# Designing a minibinder against TsaE, step by step

The target is the tRNA threonylcarbamoyladenosine biosynthesis protein TsaE from Flavobacteriales.

Target sequence: MFFKYHLEEIKAAANYLDKNIQTSIVCFNGPMGSGKTTLISALCSKWNVKDLVSSPTFSIVNQYEILNKGSLFHFDFYRLNSIEEALDIGVEEYLDSGSICLIEWGERIKRLLPENINIVELILEENDFRTLKISHK

Starting binder sequence: FSERFRRDLAAIIRLYGAGGAENRVEVIRIMMGLSEEERDVAWDFIRVILRERRRRNHRRRSGQ

Folding the sequences together gives this model.
């Protein structure tokens, strides 16, 4: 399931994600600079998260509130030194909480991921286009 | 595998299975002293425990 968009069309990409994501745990894959955090921020805005959503560089996880729907967790494992560090912070407890989990660099915690999650892959294209691919694991 | 590793693995299984933050800290401490091969084995058991925990949690919520 594919959707091609220009960087200027981020709201259309967020709409496409909202309609096609089926799991509460979503991994966003792609190289640095592919626009994962920008896309996550646009999706959160569509979900009425009022806070500015940014990559959790030091804490590994940021918590946000969705009006009348509870917590959303945004993870970025880019700086994770080892999967054992994820055990230390109890990442599996967040994943198993039932809350929405949006995950950047989730490959670094592959051993902790449950079955039946959505994978959003961002593929860099020419001229500032992206292709996003939504799949199940 | 060594007798030392077998004792460490048994401790990891017991501590991770029991749960809780203090036990997680101890599991990590033990794992940091293991070789790469030994860590891979320990992770196999941790994943079994985690899968079983997830199965029980699903049943409990379905039974509500």
């Amino acid at each position: 399931m594919f959707f091609k968009y220009h960087l200027e069309e981020i709201k259309a990409a967020a709409n496409y994600l909202d309609k096609n994501i089926q799991t509460s745990i979503v991994c966003f894959n792609g190289p640095m600079g592919s626009g994962k955090t920008t896309l996550i921020s646009a999706l959160c805005s569509k979900w009425n998260v009022k806070d500015l959503v940014s990559s959790p560089t030091f804490s590994i996880v940021n918590q946000y509130e969705i009006l009348n729907k509870g917590s959303l967790f945004h993870f970025d494992f880019y700086r994770l030194n080892s999967i054992e560090e994820a055990l230390d912070i109890g990442v599996e407890e967040y994943l198993d909480s039932g809350s929405i989990c949006l995950i950047e660099w989730g490959e670094r915690i592959k051993r902790l991921l449950p079955e039946n999650i959505n994978i959003v892959e961002l593929i860099l294209e020419e001229n500032d286009f992206r292709t996003l691919k939504i799949s199940h694991k | 595998f060594s007798e030392r590793f077998r004792r460490d693995l048994a401790a990891i299984i017991r501590l991770y299975g029991a749960g809780g933050a203090e036990n997680r800290v101890e599991v990590i401490r033990i794992m940091m002293g293991l070789s790469e091969e030994e860590r891979d084995v320990a992770w196999d058991f941790i994943r079994v425990i985690l899968r079983e925990r997830r199965r029980r949690n699903h049943r409990r919520r379905s039974g509500q």

All structures and binding effects described here are predicted by computation, not measured in a laboratory.

## Step 1: Tryptophan 43 to tyrosine

Trp43, in the binder's third helix, rests against the target's Ile83, Glu84, Leu87, Arg111 and Leu112 and hydrogen bonds to Glu84. Replacing it with tyrosine is predicted to be damaging, so the starting sequence remains the working design.

The variant cannot be placed reliably on the target. Tyrosine is also aromatic, but its smaller ring probably cannot cover this largely hydrophobic patch while supplying the same hydrogen bond.

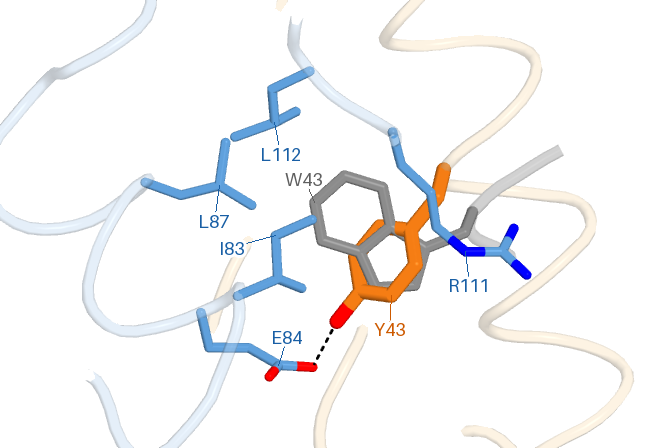
Tryptophan 43 to tyrosine, with the old side chain in gray, the new one in orange and target residues Ile83, Glu84, Leu87, Arg111 and Leu112 in blue. In every panel, a dashed line is a polar contact in that particular model; the description keeps to bonds found in a majority of the models.

## Step 2: Arginine 47 to glutamate

One turn along the same helix, the binder's Arg47 lies against the target's Arg111, putting like charges side by side. With glutamate here, computed binding goes up sharply, and the variant becomes the working design.

Glu47 keeps the contact and adds a salt bridge to Arg111, and the binder's Asp44 now forms one too. The likely explanation is that repulsion has given way to attraction.

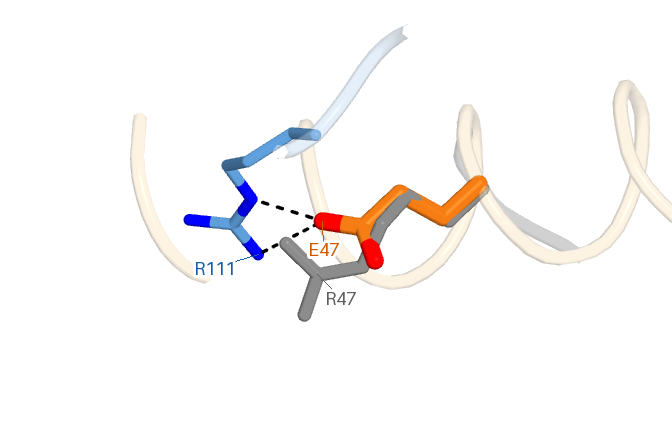
Arginine 47 to glutamate, beside the target's Arg111.

## Step 3: Glutamate 47 to glutamine

The binder's new Glu47, paired with the target's Arg111, is exchanged for a neutral side chain of similar shape. This is expected to hurt a great deal, and glutamate stays.

Gln47 still touches Arg111, but the salt bridges from binder positions 44 and 47 disappear. Further away, the binder's Arg24 and Ile28 lose contacts with the target's Asp88 and Glu84, respectively. Since both arginine and glutamine fare much worse than glutamate, the negative charge itself appears to matter.

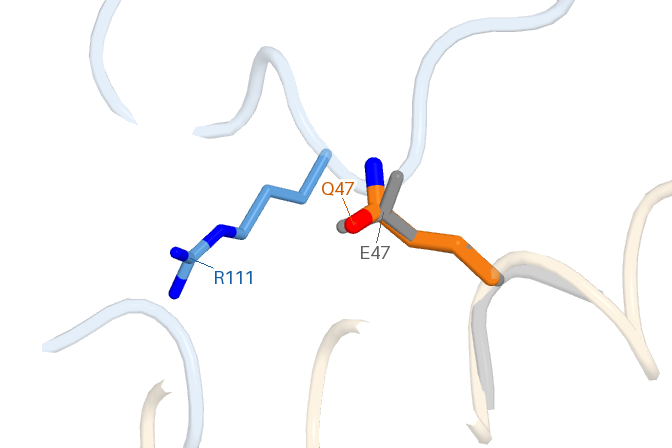
Glutamate 47 to glutamine, beside the target's Arg111.

## Step 4: Methionine 31 to tyrosine

Met31, in the binder's second helix, only grazes the target's Glu84 and Leu87 in the working design. Tyrosine is predicted to be very harmful here and is not kept.

No dependable binding arrangement emerges. A rigid ring may be too bulky for a space that flexible methionine can adapt to, so a light contact need not mean spare room.

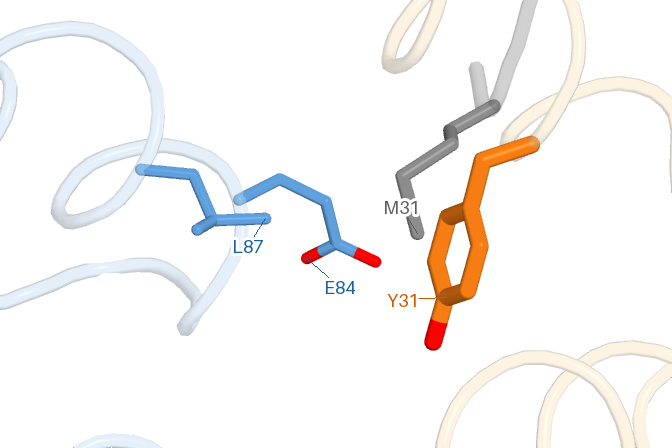
Methionine 31 to tyrosine, near the target's Glu84 and Leu87.

## Step 5: Aspartate 44 to histidine

Asp44, in the binder's third helix, makes a salt bridge with the target's Arg111. Histidine leaves computed binding about the same, and the working design keeps aspartate.

His44 has no lasting contact with the target. The lost bridge seems dispensable, perhaps because the binder's Asp40 and Glu47 already offer Arg111 negative charge.

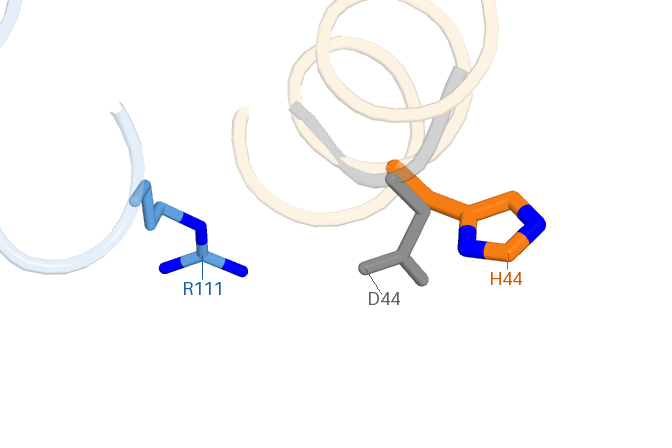
Aspartate 44 to histidine, shown with the target's Arg111.

## Step 6: Arginine 61 to lysine

Near the end of the third helix, the binder's Arg61 hydrogen bonds to the backbone of the target's Asp96. The mutation to lysine is predicted to be harmless but offers no gain, so it is not carried forward.

Lys61 finds no stable partner, and the binder's Met32 loses touch with the target's Glu84. Neither lost contact appears essential.

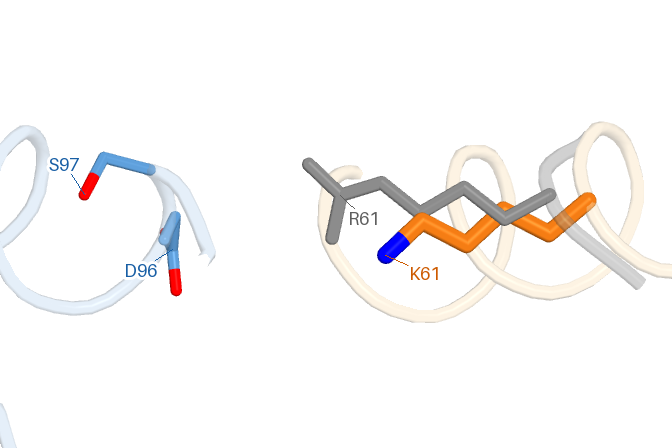
Arginine 61 to lysine, near the target's Asp96 and Ser97.

## Step 7: Aspartate 40 to tyrosine and arginine 54 to glycine

Both positions lie in the binder's third helix. Asp40 holds the target's Arg111 through a salt bridge and a backbone hydrogen bond. Arg54 lies against the target's Asp96 and Pro114, forms a salt bridge with Asp96 and hydrogen bonds to the backbone of Leu112. Together, the mutations send computed binding steeply down, and neither is kept.

The binder's placement becomes uncertain. Tyrosine removes a complementary charge, while glycine removes a side chain and tends to loosen helices. Either or both could be responsible.

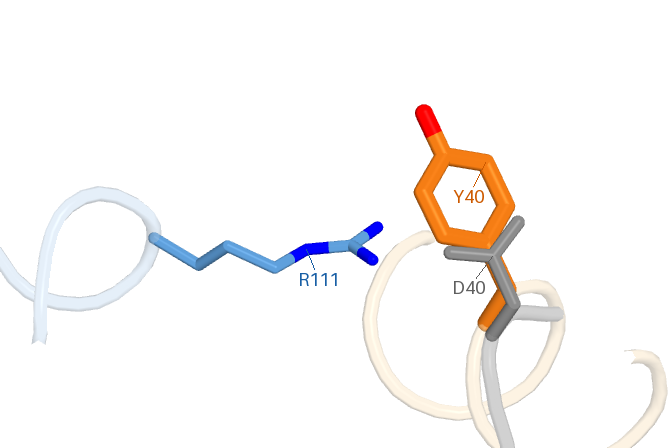
Aspartate 40 to tyrosine beside the target's Arg111, with the variant overlaid on the earlier design's pose.

## Step 8: Arginine 39 to lysine and arginine 54 to phenylalanine

In the binder's third helix, Arg39 just brushes the target's Glu84, while Arg54 engages its Asp96, Leu112 and Pro114. The pair of mutations is predicted to be tolerated, with no clear change, and the working design stays as it is.

Lys39 brushes Glu84 as before. Phe54 gives up arginine's polar bonds but sits against the target's Leu95, Asp96 and Pro114. The binder's Arg55 gains a salt bridge to the target's Glu115, and binder Asn57 a hydrogen bond to Asp96, while binder Arg24 and Ile28 lose some contacts. The ring's packing and its neighbors' new bonds may offset the losses.

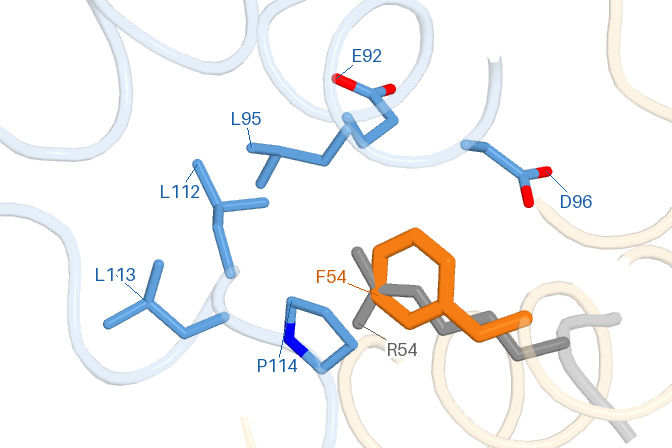
Arginine 54 to phenylalanine, among target residues including Leu95, Asp96, Leu112 and Pro114.

## Step 9: Arginine 54 to asparagine

Now the binder's Arg54, which reaches the target's Asp96, Leu112 and Pro114, changes alone. Asparagine is expected to hurt badly, so arginine remains.

The prediction no longer settles on a trustworthy complex. Asparagine is probably too short to reproduce arginine's bonds and too small and polar to pack like phenylalanine. Reach and contact surface may matter more here than charge alone.

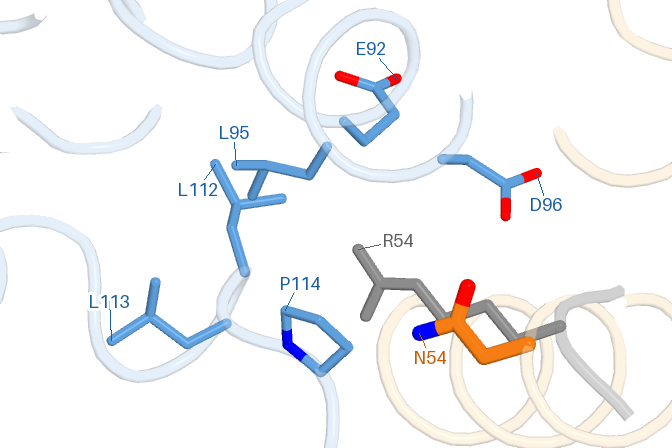
Arginine 54 to asparagine, with target residues including Asp96, Leu112 and Pro114.

## Step 10: Arginine 24 to tyrosine and methionine 32 to asparagine

These mutations fall in the binder's second helix. Arg24 forms a salt bridge with the target's Glu93, hydrogen bonds to the backbone of Leu87 and Asp88, and lies against Leu87 and Gly90. Met32 touches the target's Glu84. The combination is predicted to be severely damaging and is dropped.

Tyr24 only skims the target's Leu87 and Glu92, Asn32 has no persistent contact, and the binder's Tyr16 comes away from Leu87. Losing arginine's polar network is a plausible cause, although this step cannot separate the two mutations.

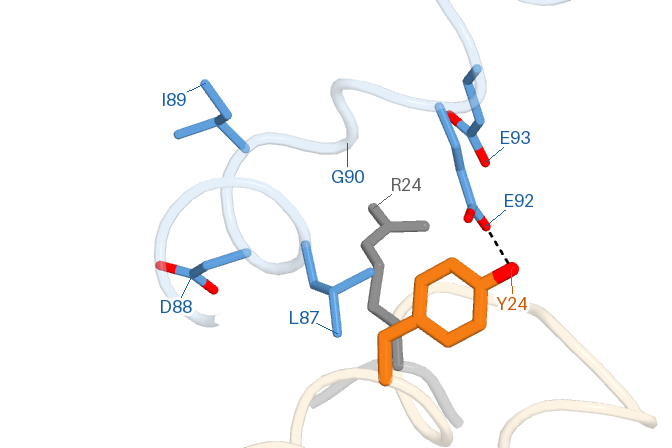
Arginine 24 to tyrosine, near target residues including Leu87, Asp88, Gly90, Glu92 and Glu93.

## Step 11: Valine 25 to serine and methionine 31 to leucine

In the same binder helix, Val25 has no regular contact with the target, and Met31 lightly touches the target's Glu84 and Leu87. Changing both is predicted to be advantageous, and both mutations enter the working design.

Leu31 settles against Glu84, and Ser25 just reaches the target's Asp88. Leucine may fit this space better than methionine or the bulkier tyrosine, and serine may suit the acidic surroundings better than valine. How the benefit divides between them is unknown.

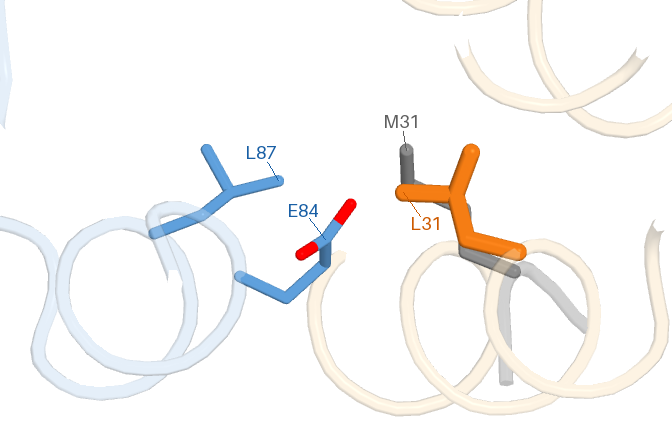
Methionine 31 to leucine, beside the target's Glu84 and Leu87.

## Step 12: Isoleucine 28 to alanine

The binder's Ile28 sits between those two positions, against the target's Leu87 and Asp88. Trimming it to alanine is expected to help, and the mutation is carried forward.

Ala28 contacts the target's Glu84 and Asp88. The binder's Ser25 now hydrogen bonds to Asp88, its Val27 meets the target's Leu87, and its Tyr16 leans on the target's Glu92. Binder Arg24 gives up contacts with Leu87 and Asp88. A smaller side chain probably lets the helix seat more closely, and alanine also favors helical structure.

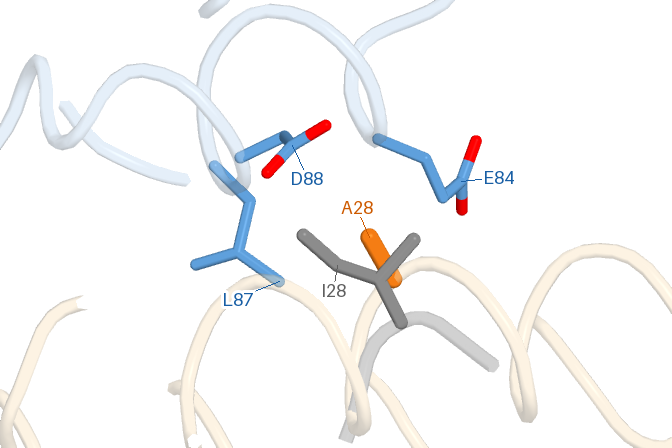
Isoleucine 28 to alanine, facing the target's Glu84, Leu87 and Asp88.

## Step 13: Serine 35 to asparagine

Ser35 lies in the loop between the binder's second and third helices, without a consistent target contact. Computed binding holds roughly level with asparagine, and serine is retained.

Asn35 does not engage the target either, which probably explains why this exchange of small polar residues matters so little.

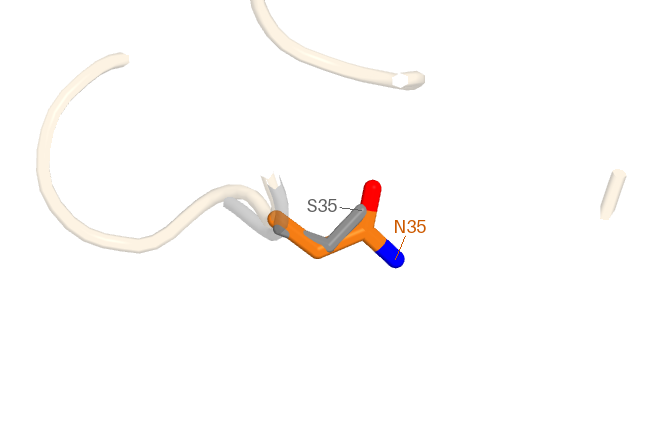
Serine 35 to asparagine, with no target residue near enough to draw.

## Step 14: Arginine 24 to isoleucine

In the working design, Arg24 on the second helix still touches the target's Gly90 and forms a salt bridge with Glu93. With isoleucine, computed binding goes down dramatically, so arginine stays.

The variant has no reliable position on the target. A short hydrophobic side chain cannot replace the salt bridge. This single mutation suggests that arginine's length and charge matter, in keeping with step 10.

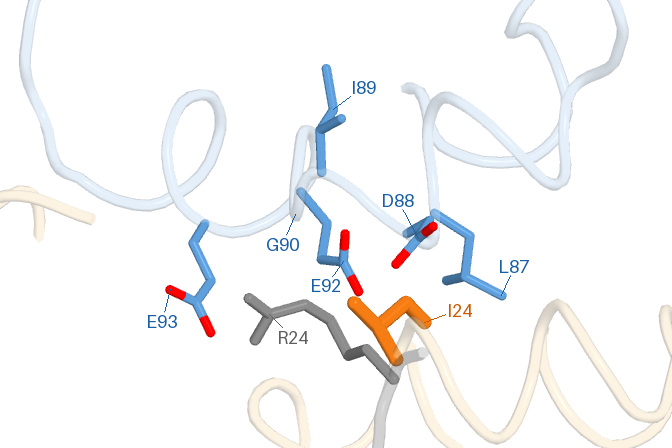
Arginine 24 to isoleucine, overlaid on the earlier design's pose near target residues including Gly90 and Glu93.

## Step 15: Glutamate 22 to arginine

Glu22, early in the binder's second helix, has no sustained contact with the target. Reversing its charge is predicted to be neutral, and the working design is unchanged.

Arg22 also goes without a target partner. Unlike the reversal at position 47, this one apparently sits too far from the target's charges to matter.

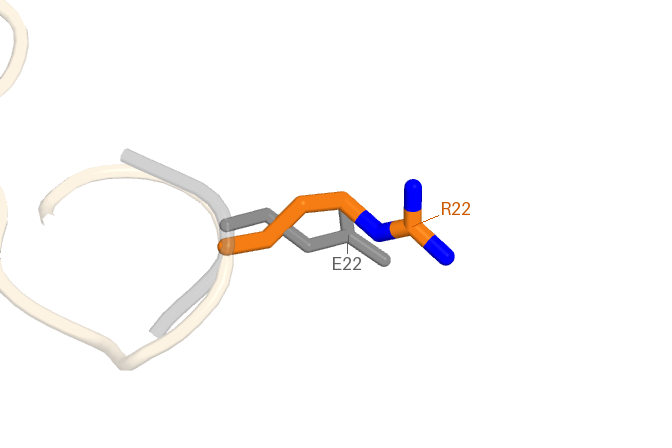
Glutamate 22 to arginine, with no target residue close enough to show.

## Step 16: Serine 62 to arginine

Ser62, at the far end of the binder's third helix, does not engage the target. Arginine is expected neither to help nor to hurt, and it is not adopted.

Even this longer side chain makes no stable contact, suggesting that the position lies outside the interface.

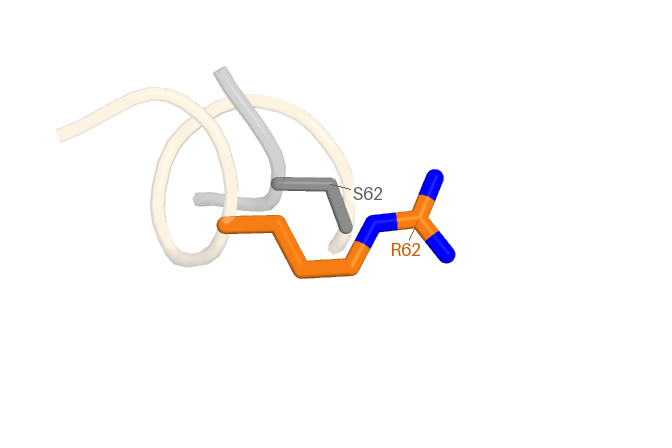
Serine 62 to arginine, with no target residue within drawing range.

## The best design

The best design is the working design from step 12: FSERFRRDLAAIIRLYGAGGAENRSEVARILMGLSEEERDVAWDFIEVILRERRRRNHRRRSGQ

It carries valine 25 to serine, isoleucine 28 to alanine, methionine 31 to leucine and arginine 47 to glutamate. Its computed binding is far better than that of the start, and its interface is predicted with confidence.

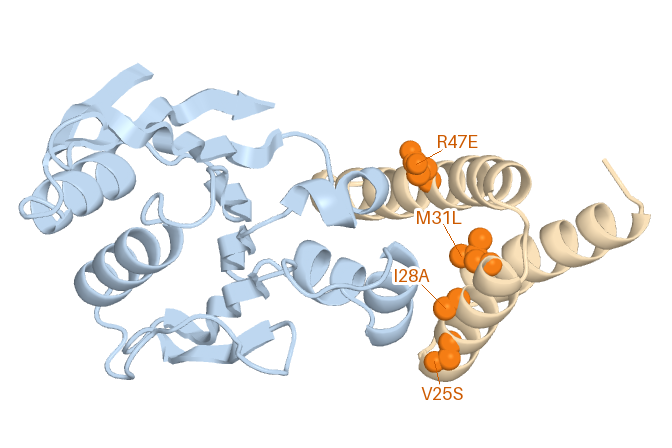
The final complex, with the target in pale blue, the binder in pale orange and side chains that differ from the start as orange spheres.

## What TsaE wants from a binder

On the binder's third helix, the predictions favor tryptophan at position 43, covering the target's Ile83, Leu87 and Leu112, and glutamate at 47, facing its Arg111. Binder Asp40 and Asp44 also pair with that arginine, though Asp44 appears replaceable. Position 54 seems to need a large side chain near the target's Asp96 and Pro114: arginine or, in a paired mutation, phenylalanine.

On the second helix, they favor arginine at 24 to reach the target's Glu93, a small alanine at 28, and the combination of serine at 25 and leucine at 31. The binder's Tyr16 and Leu50 also line the interface near the target's Glu92, but are never varied.

The predictions argue against a positive or neutral residue at 47, a smaller ring at 43, a bulky ring at 31, a short side chain at 54 and the loss of arginine at 24. The mutations tried at binder positions 22, 35, 61 and 62 make little difference to computed binding.